Client: The target is a bacterial pyridoxamine 5'-phosphate oxidase N-terminal domain-containing protein: MATLEMILNEAHTAVLATVDEKGRPHLRWMTPALIGGREGAVFAVTSPGFDKTRQLEKHPEVEWLFQTPLLDTVVMARGKINVLDNPSILAEVLESLGPYMHSFWRLQGEARDLVVLETIIEEAVCYWPLKGRKEVVSGW

The starting minibinder is: HSLAERIEALYRRVQAAIARTGKHADMMNRLMARLFELYRELEAAARRDGGEESAEYKDILRRFRNLFSFIDMYAEEMEQ

Predicted starting complex, target first:
Amino acid sequence: MATLEMILNEAHTAVLATVDEKGRPHLRWMTPALIGGREGAVFAVTSPGFDKTRQLEKHPEVEWLFQTPLLDTVVMARGKINVLDNPSILAEVLESLGPYMHSFWRLQGEARDLVVLETIIEEAVCYWPLKGRKEVVSGW
Amino acid sequence: HSLAERIEALYRRVQAAIARTGKHADMMNRLMARLFELYRELEAAARRDGGEESAEYKDILRRFRNLFSFIDMYAEEMEQ
Repeated sequence: MATLEMILNEAHTAVLATVDEKGRPHLRWMTPALIGGREGAVFAVTSPGFDKTRQLEKHPEVEWLFQTPLLDTVVMARGKINVLDNPSILAEVLESLGPYMHSFWRLQGEARDLVVLETIIEEAVCYWPLKGRKEVVSGW
Repeated sequence: HSLAERIEALYRRVQAAIARTGKHADMMNRLMARLFELYRELEAAARRDGGEESAEYKDILRRFRNLFSFIDMYAEEMEQ
């Protein structure tokens, strides 16, 4: 919640873990956003191919790793991901993203059509490595 | 130059990219429409209490700049 907002204001990237059709994990860097009025979800923009869209629909269980650059605050959040083809939601996400991260991620592939990845968060763990603190949060 | 002049230049770039490629017209036109909407919201916020110093104005301006930057980048990618 507030901790995640603080991390994203400081660091604009996070890692998304997904599972493919064979049960294998995949990681990638993303530029996630939080949207006012859509609490409990983490959003990102991507240009997945048809096969990757089907993989997420069949295996929607995902986990995000968010961290400050110096690792003084870390959030690990699990939930279910939806692939949305909605230009209005797309605009909201793009308004929330920082322009630096837009430029960084445009090289991941040819952007033909953009989709929104909406992750509904079910559980999260907040972790402060330098203090040895850990808090489990369910529900946003 | 002014935000209005920058939006007009971006609009022309977007229309040229659509015309050259024949692709993404619906998405890009909807994003441009939202950008114009944010600009109008900026003008309205500038006239309200606090003007350009208000949290409202600063938030709308940030969102405007983020969306503008993305549209500009995407139009460039369309030309490649």

Consultant: Every structure and binding effect here is computed rather than measured.

Client: Does the variant with serine in place of the binder's Glu76 bind less well than the starting design?

Consultant: No, it is predicted to bind about as well. Glu76, on the binder's third helix, only grazes the target's Arg106, and serine makes no lasting contact, so there seems little to lose. The starting design remains the incumbent, our best so far.

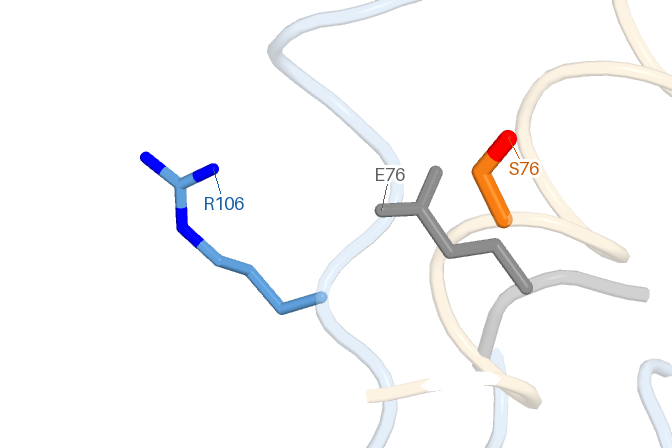
Serine in place of Glu76 near the target's Arg106, with the old side chain gray, the new one orange and target residues blue. Only one of the repeated predictions is pictured each time, with dashes for its possible hydrogen bonds; the discussion ignores those that don't recur across predictions.

Client: True or false: methionine in place of Glu41, with phenylalanine in place of Tyr74, changes binding very little.

Consultant: False; predicted binding improves, and this variant becomes the incumbent. Tyr74 lay against the target's Ala111 and Leu114 and hydrogen-bonded to its Arg112 backbone. Phenylalanine, lacking the hydroxyl, nestles against Trp105, Ala111 and Arg112. Position 41, on the second helix, stays clear of the target, but the credit cannot be divided between the mutations.

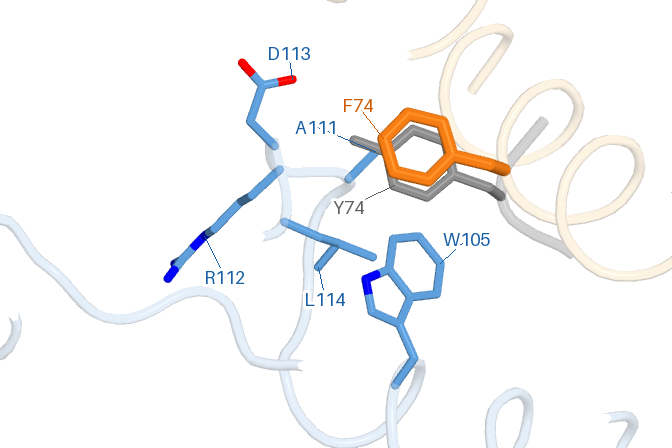
Phenylalanine in place of Tyr74, with the target's Trp105, Ala111, Arg112 and Leu114.

Client: Could lysine in place of Arg34, with isoleucine in place of Met73, cost the binder some grip?

Consultant: Yes, the modelled grip loosens, so both are dropped. Lysine keeps Arg34's salt bridge to the target's Glu95 but no longer packs against that residue. Isoleucine keeps Met73's contact with the target's His102 but loses Trp105. Either shorter side chain may cover the surface less well.

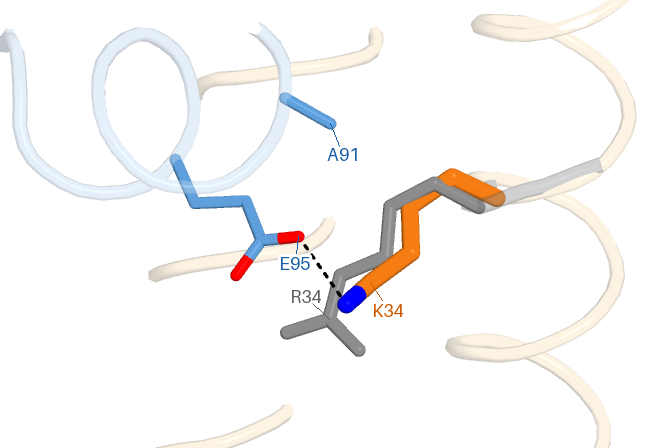
Lysine in place of Arg34, with the target's Ala91 and Glu95.

Client: Is it correct that glutamate in place of Ser69, with asparagine in place of Glu76, outperforms the incumbent?

Consultant: Incorrect; predicted performance is on par, and the incumbent stays. Ser69 hydrogen-bonds to the target's His102, which glutamate only brushes, and Asn76 loses a faint contact with the target's Arg106. These interactions appear dispensable.

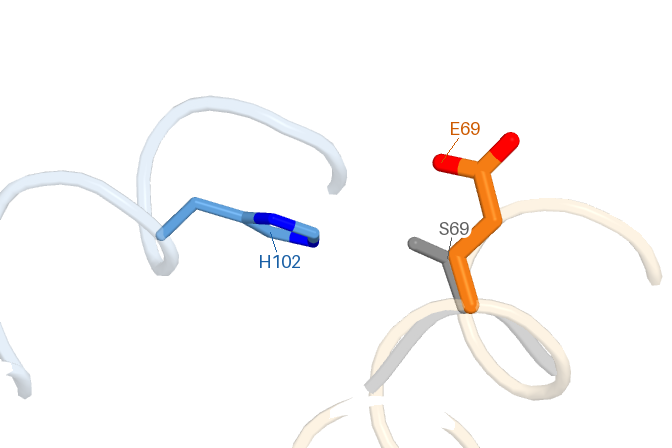
Glutamate in place of Ser69, with the target's His102.

Client: Any binding penalty from lysine in place of Leu67 and asparagine in place of Phe74?

Consultant: Yes, a large predicted penalty, and neither is kept. Leu67 rested on the target's Leu94 and Glu95, and Phe74 on Trp105, Ala111 and Arg112. The variant cannot be placed reliably, so its contacts are unknown. Putting charged or polar groups where nonpolar ones packed is a plausible cause.

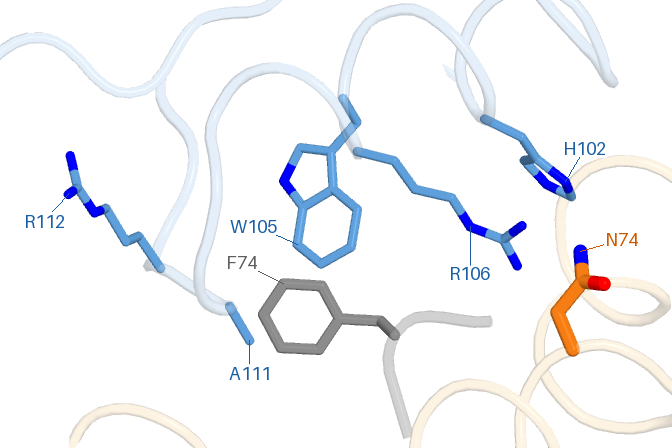
Asparagine in place of Phe74, laid onto the earlier design's pose, with the target's Trp105, Ala111 and Arg112.

Client: Does the variant with arginine in place of Asp26 bind less well than the incumbent?

Consultant: No, it is predicted to bind better and takes over. Asp26, on the second helix, hardly reached the target's Pro87. Arginine lies against that proline and forms a salt bridge with the target's Asp85, while the binder's His24 gains a hydrogen bond to the Ala111 backbone. Replacing a like charge with an opposite one near Asp85 probably explains the gain.

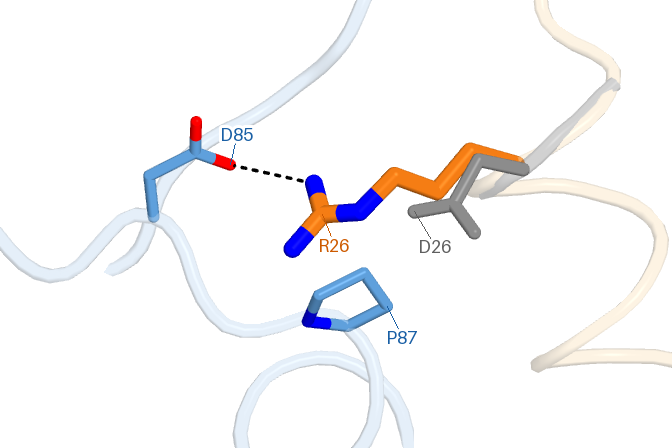
Arginine in place of Asp26, with the target's Asp85 and Pro87.

Client: True or false: glutamine in place of Asn66, with leucine in place of Glu77, changes binding very little.

Consultant: True, as predicted, so the incumbent stands. Asn66 hydrogen-bonds to the target's Glu95 backbone; the longer amide bonds to the backbone of Leu97 and Gly98 instead. Leucine settles against the target's Ala111, which Glu77 only skimmed, but the binder's His24 loses its bond there. The changes may offset each other.

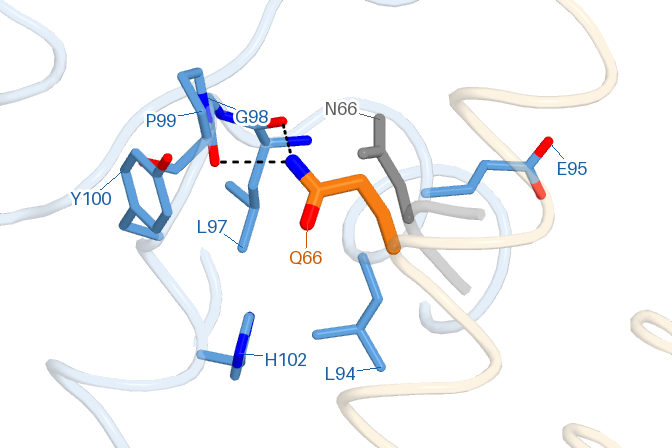
Glutamine in place of Asn66, with the target's Glu95, Leu97 and Gly98.

Client: Could arginine in place of Asn66 cost some grip?

Consultant: Yes, the predicted grip loosens sharply, and the mutation is discarded. Arginine still touches the target's Glu95 and Gly98, but its backbone hydrogen bond moves from Glu95 to Ser96, and the binder's Phe74 loses contact with Arg112. Those shifts hardly explain so large a drop; perhaps a bulky, charged group fits poorly where neutral amides sit comfortably.

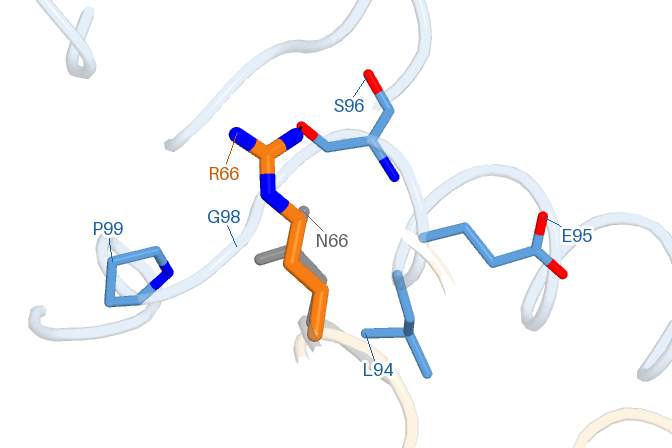
Arginine in place of Asn66, with the target's Glu95, Ser96 and Gly98.

Client: Is it correct that tyrosine in place of Phe74, with glutamine in place of Glu77, outperforms the incumbent?

Consultant: Incorrect; the two are computed to be level, and neither mutation stays. Tyrosine recovers its contact with the target's Leu114 and its bond to the Arg112 backbone, while glutamine bonds to the Trp105 backbone. Either aromatic ring seems acceptable, another reason not to credit the earlier gain to phenylalanine alone.

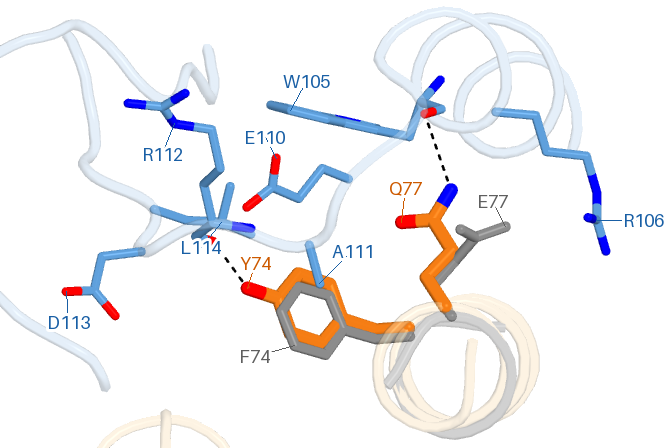
Tyrosine in place of Phe74 and glutamine in place of Glu77, with the target's Trp105, Ala111, Arg112 and Leu114.

Client: Any penalty from aspartate in place of Asn66 and tyrosine in place of Phe70?

Consultant: Yes, a heavy predicted one, with no trustworthy binding arrangement, so both go. Aspartate cannot donate a side-chain hydrogen bond as asparagine can, and brings negative charge near the target's Glu95. Tyrosine adds a hydroxyl where Phe70 met the target's nonpolar Leu94, Met101 and Leu114. Either could be responsible.

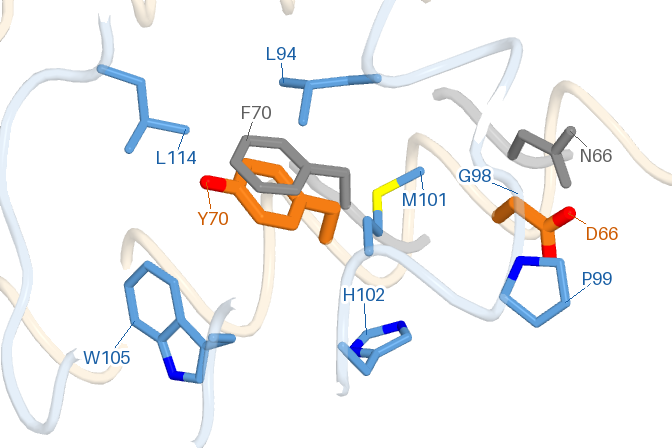
Tyrosine in place of Phe70 and aspartate in place of Asn66, with the target's Leu94, Gly98, Met101 and Leu114.

Client: Does the variant with phenylalanine in place of Leu31 bind less well?

Consultant: No, just as well in the prediction, leaving the incumbent in place. Both side chains cover the target's Leu90, Ala91 and Leu94. This nonpolar patch apparently accepts a larger group without rewarding it.

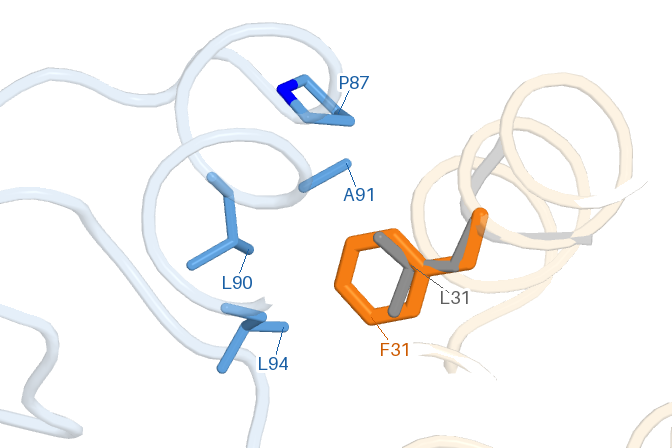
Phenylalanine in place of Leu31, with the target's Leu90, Ala91 and Leu94.

Client: True or false: threonine in place of Glu76, with lysine in place of Glu77, changes binding very little.

Consultant: False; computed binding improves, giving a new incumbent. Position 76 has no lasting target contact before or after. Whereas Glu77 only skimmed the target's Ala111, lysine lies along Arg106 and Ala111 and hydrogen-bonds to the backbone of Arg106 and Gly109. Its amino group suits backbone carbonyls, and removing acidic residues may also help, but neither mutation is isolated here.

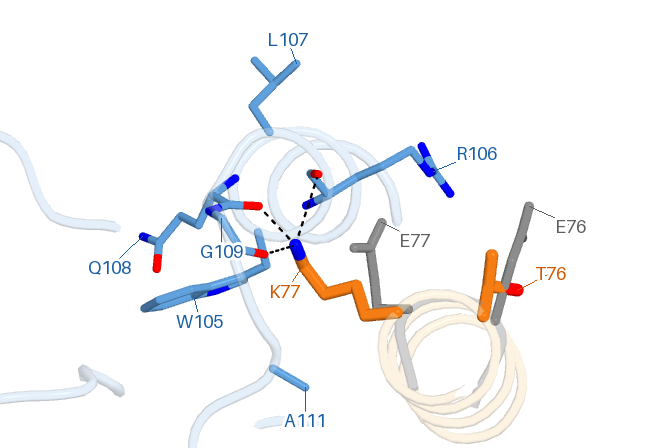
Lysine in place of Glu77 and threonine in place of Glu76, with the target's Arg106, Gly109 and Ala111.

Client: Could asparagine in place of Arg63 cost some grip?

Consultant: Yes, the predicted grip weakens greatly, so arginine stays. Asparagine still touches the target's Glu95 and hydrogen-bonds to it, but the salt bridge is gone. The binder's Arg26 also loses a bond to the Asp85 backbone. A neutral hydrogen bond seems a poor substitute for charge pairing at Glu95.

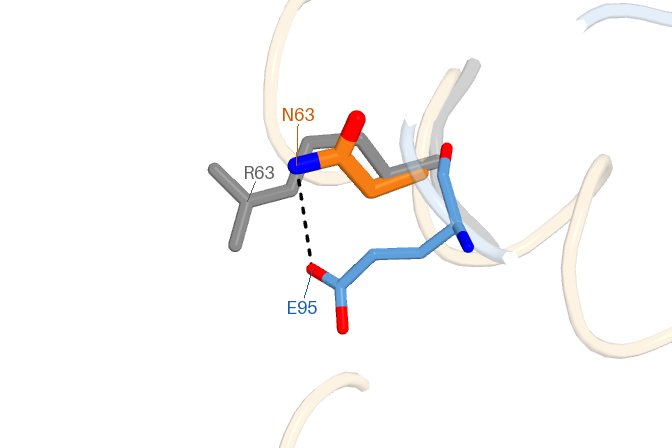
Asparagine in place of Arg63, with the target's Glu95.

Client: Is it correct that isoleucine in place of Leu67, with glycine in place of Ser69, outperforms the incumbent?

Consultant: Incorrect; expected performance is similar, and neither is adopted. Isoleucine trades the target's Leu94 for Ala91 while staying against Glu95, and glycine gives up the hydrogen bond to His102. Nonpolar bulk at 67 appears sufficient, and Ser69 again looks optional.

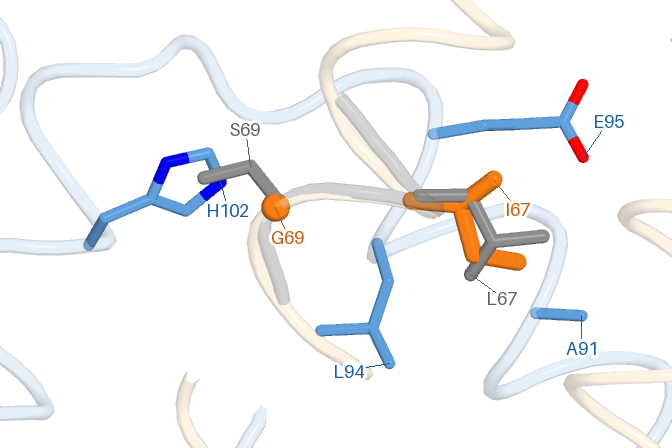
Isoleucine in place of Leu67 and glycine in place of Ser69, with the target's Ala91, Leu94, Glu95 and His102.

Client: Any penalty from alanine in place of both Leu35 and Lys77?

Consultant: None predicted, and no bonus either, so the incumbent holds. Position 35 stays off the target. Ala77 loses lysine's backbone bonds and rests against the target's Trp105 instead, which suggests those bonds contribute less than their appearance implies.

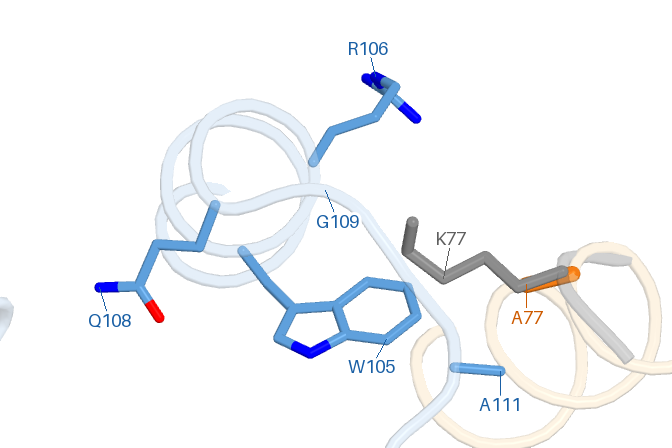
Alanine in place of Lys77, with the target's Trp105, Arg106, Gly109 and Ala111.

Client: Does the variant with lysine in place of Arg30 and glycine in place of Leu67 bind less well?

Consultant: Yes, less well by prediction, and it is set aside. Lysine keeps Arg30's contact with the target's Pro87 but loses the hydrogen bond to Ser88. Glycine abandons the packing against Leu94 and Glu95 and can destabilize a helix, making it the likelier, though unproven, cause.

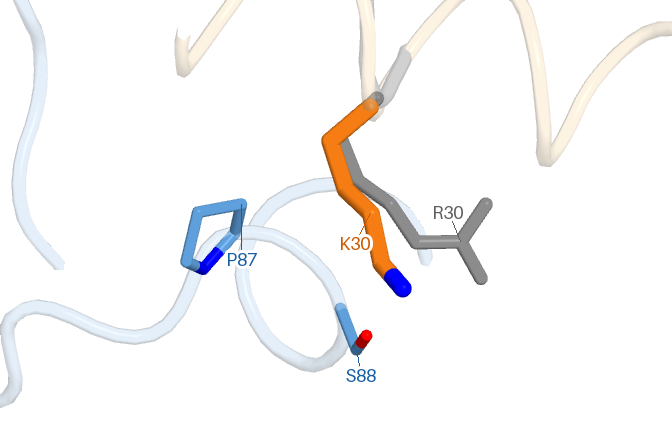
Lysine in place of Arg30, with the target's Pro87 and Ser88.

Client: True or false: asparagine in place of Lys77 changes binding very little.

Consultant: True, according to the prediction; lysine stays. Asparagine loses the bonds to the target's Arg106 and Gly109 and only grazes Trp105. Lysine's contacts therefore do not explain the earlier gain, which might reflect Thr76 or the removal of both glutamates.

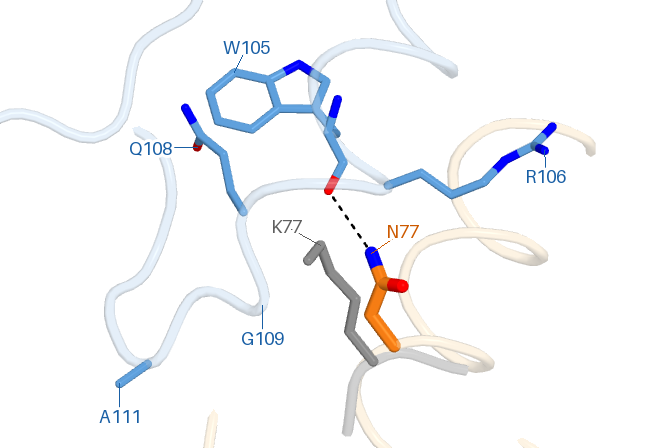
Asparagine in place of Lys77, with the target's Trp105, Arg106, Gly109 and Ala111.

Client: Could arginine in place of Ala9, with threonine in place of Arg30, cost some grip?

Consultant: No, the modelled grip is about the same, and the incumbent remains. Position 9, on the first helix, makes no lasting target contact. Threonine still meets the target's Pro87 without bonding to Ser88. That bond looks expendable, strengthening the earlier suspicion of Gly67.

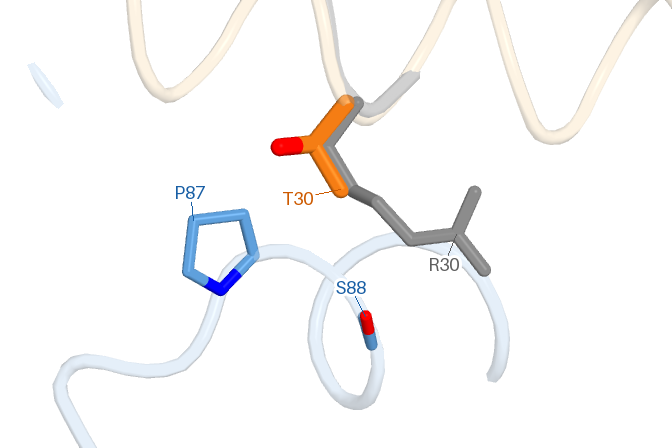
Threonine in place of Arg30, with the target's Pro87 and Ser88.

Client: Is it correct that asparagine in place of His24, with glutamate in place of Arg34, outperforms the incumbent?

Consultant: Incorrect; it is predicted to underperform badly and is dropped. In the binder's loop, Asn24 keeps histidine's contact with the target's Arg112 and bonds to the backbone of Ala111 and Asp113. Glu34 loses the salt bridge with the target's Glu95 and turns to Ser88. Charge reversal near Glu95 is the likelier cause, although the mutations come together.

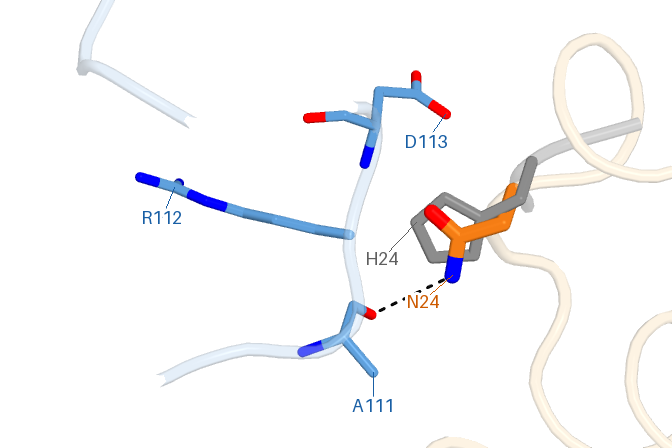
Asparagine in place of His24, with the target's Ala111, Arg112 and Asp113.

Client: Which design is best overall?

Consultant: The incumbent carrying Arg26, Met41, Phe74, Thr76 and Lys77, predicted to bind far better than the start, with a confidently modelled interface.

Its sequence is: HSLAERIEALYRRVQAAIARTGKHARMMNRLMARLFELYRMLEAAARRDGGEESAEYKDILRRFRNLFSFIDMFATKMEQ

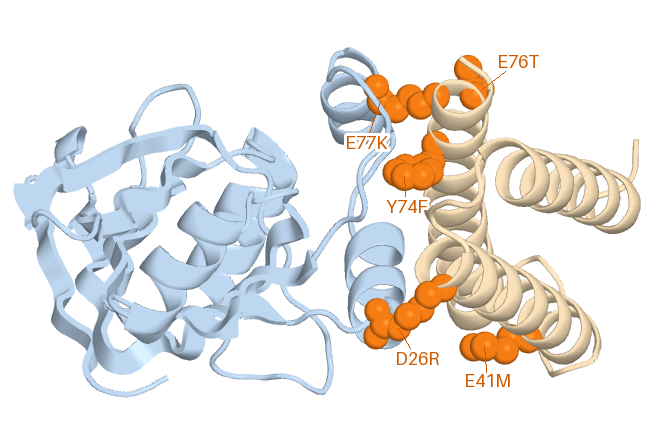
The whole final complex, with the target pale blue, the binder pale orange and side chains that differ from the start as orange spheres.

Client: What does this target want from a binder?

Consultant: The predictions favor positive charge facing its acidic residues: binder arginines at 34 and 63 for Glu95, and at 26 for Asp85. They favor nonpolar cover for its Leu90, Ala91, Leu94 and Leu114, supplied by the binder's Met27, leucine or phenylalanine at 31, leucine or isoleucine at 67, and Phe70. Binder position 74 suits an aromatic ring beside the target's Ala111, and 66 a neutral amide that bonds to the target's backbone. Positions 30, 69, 76 and 77 are more forgiving, though the best design has no glutamate at the last two.

They disfavor losing the positive charge at 63 or putting arginine at 66. On evidence from paired mutations only, they also argue against an acid at 34 or 66, glycine or lysine at 67, tyrosine at 70 and a small polar residue at 74.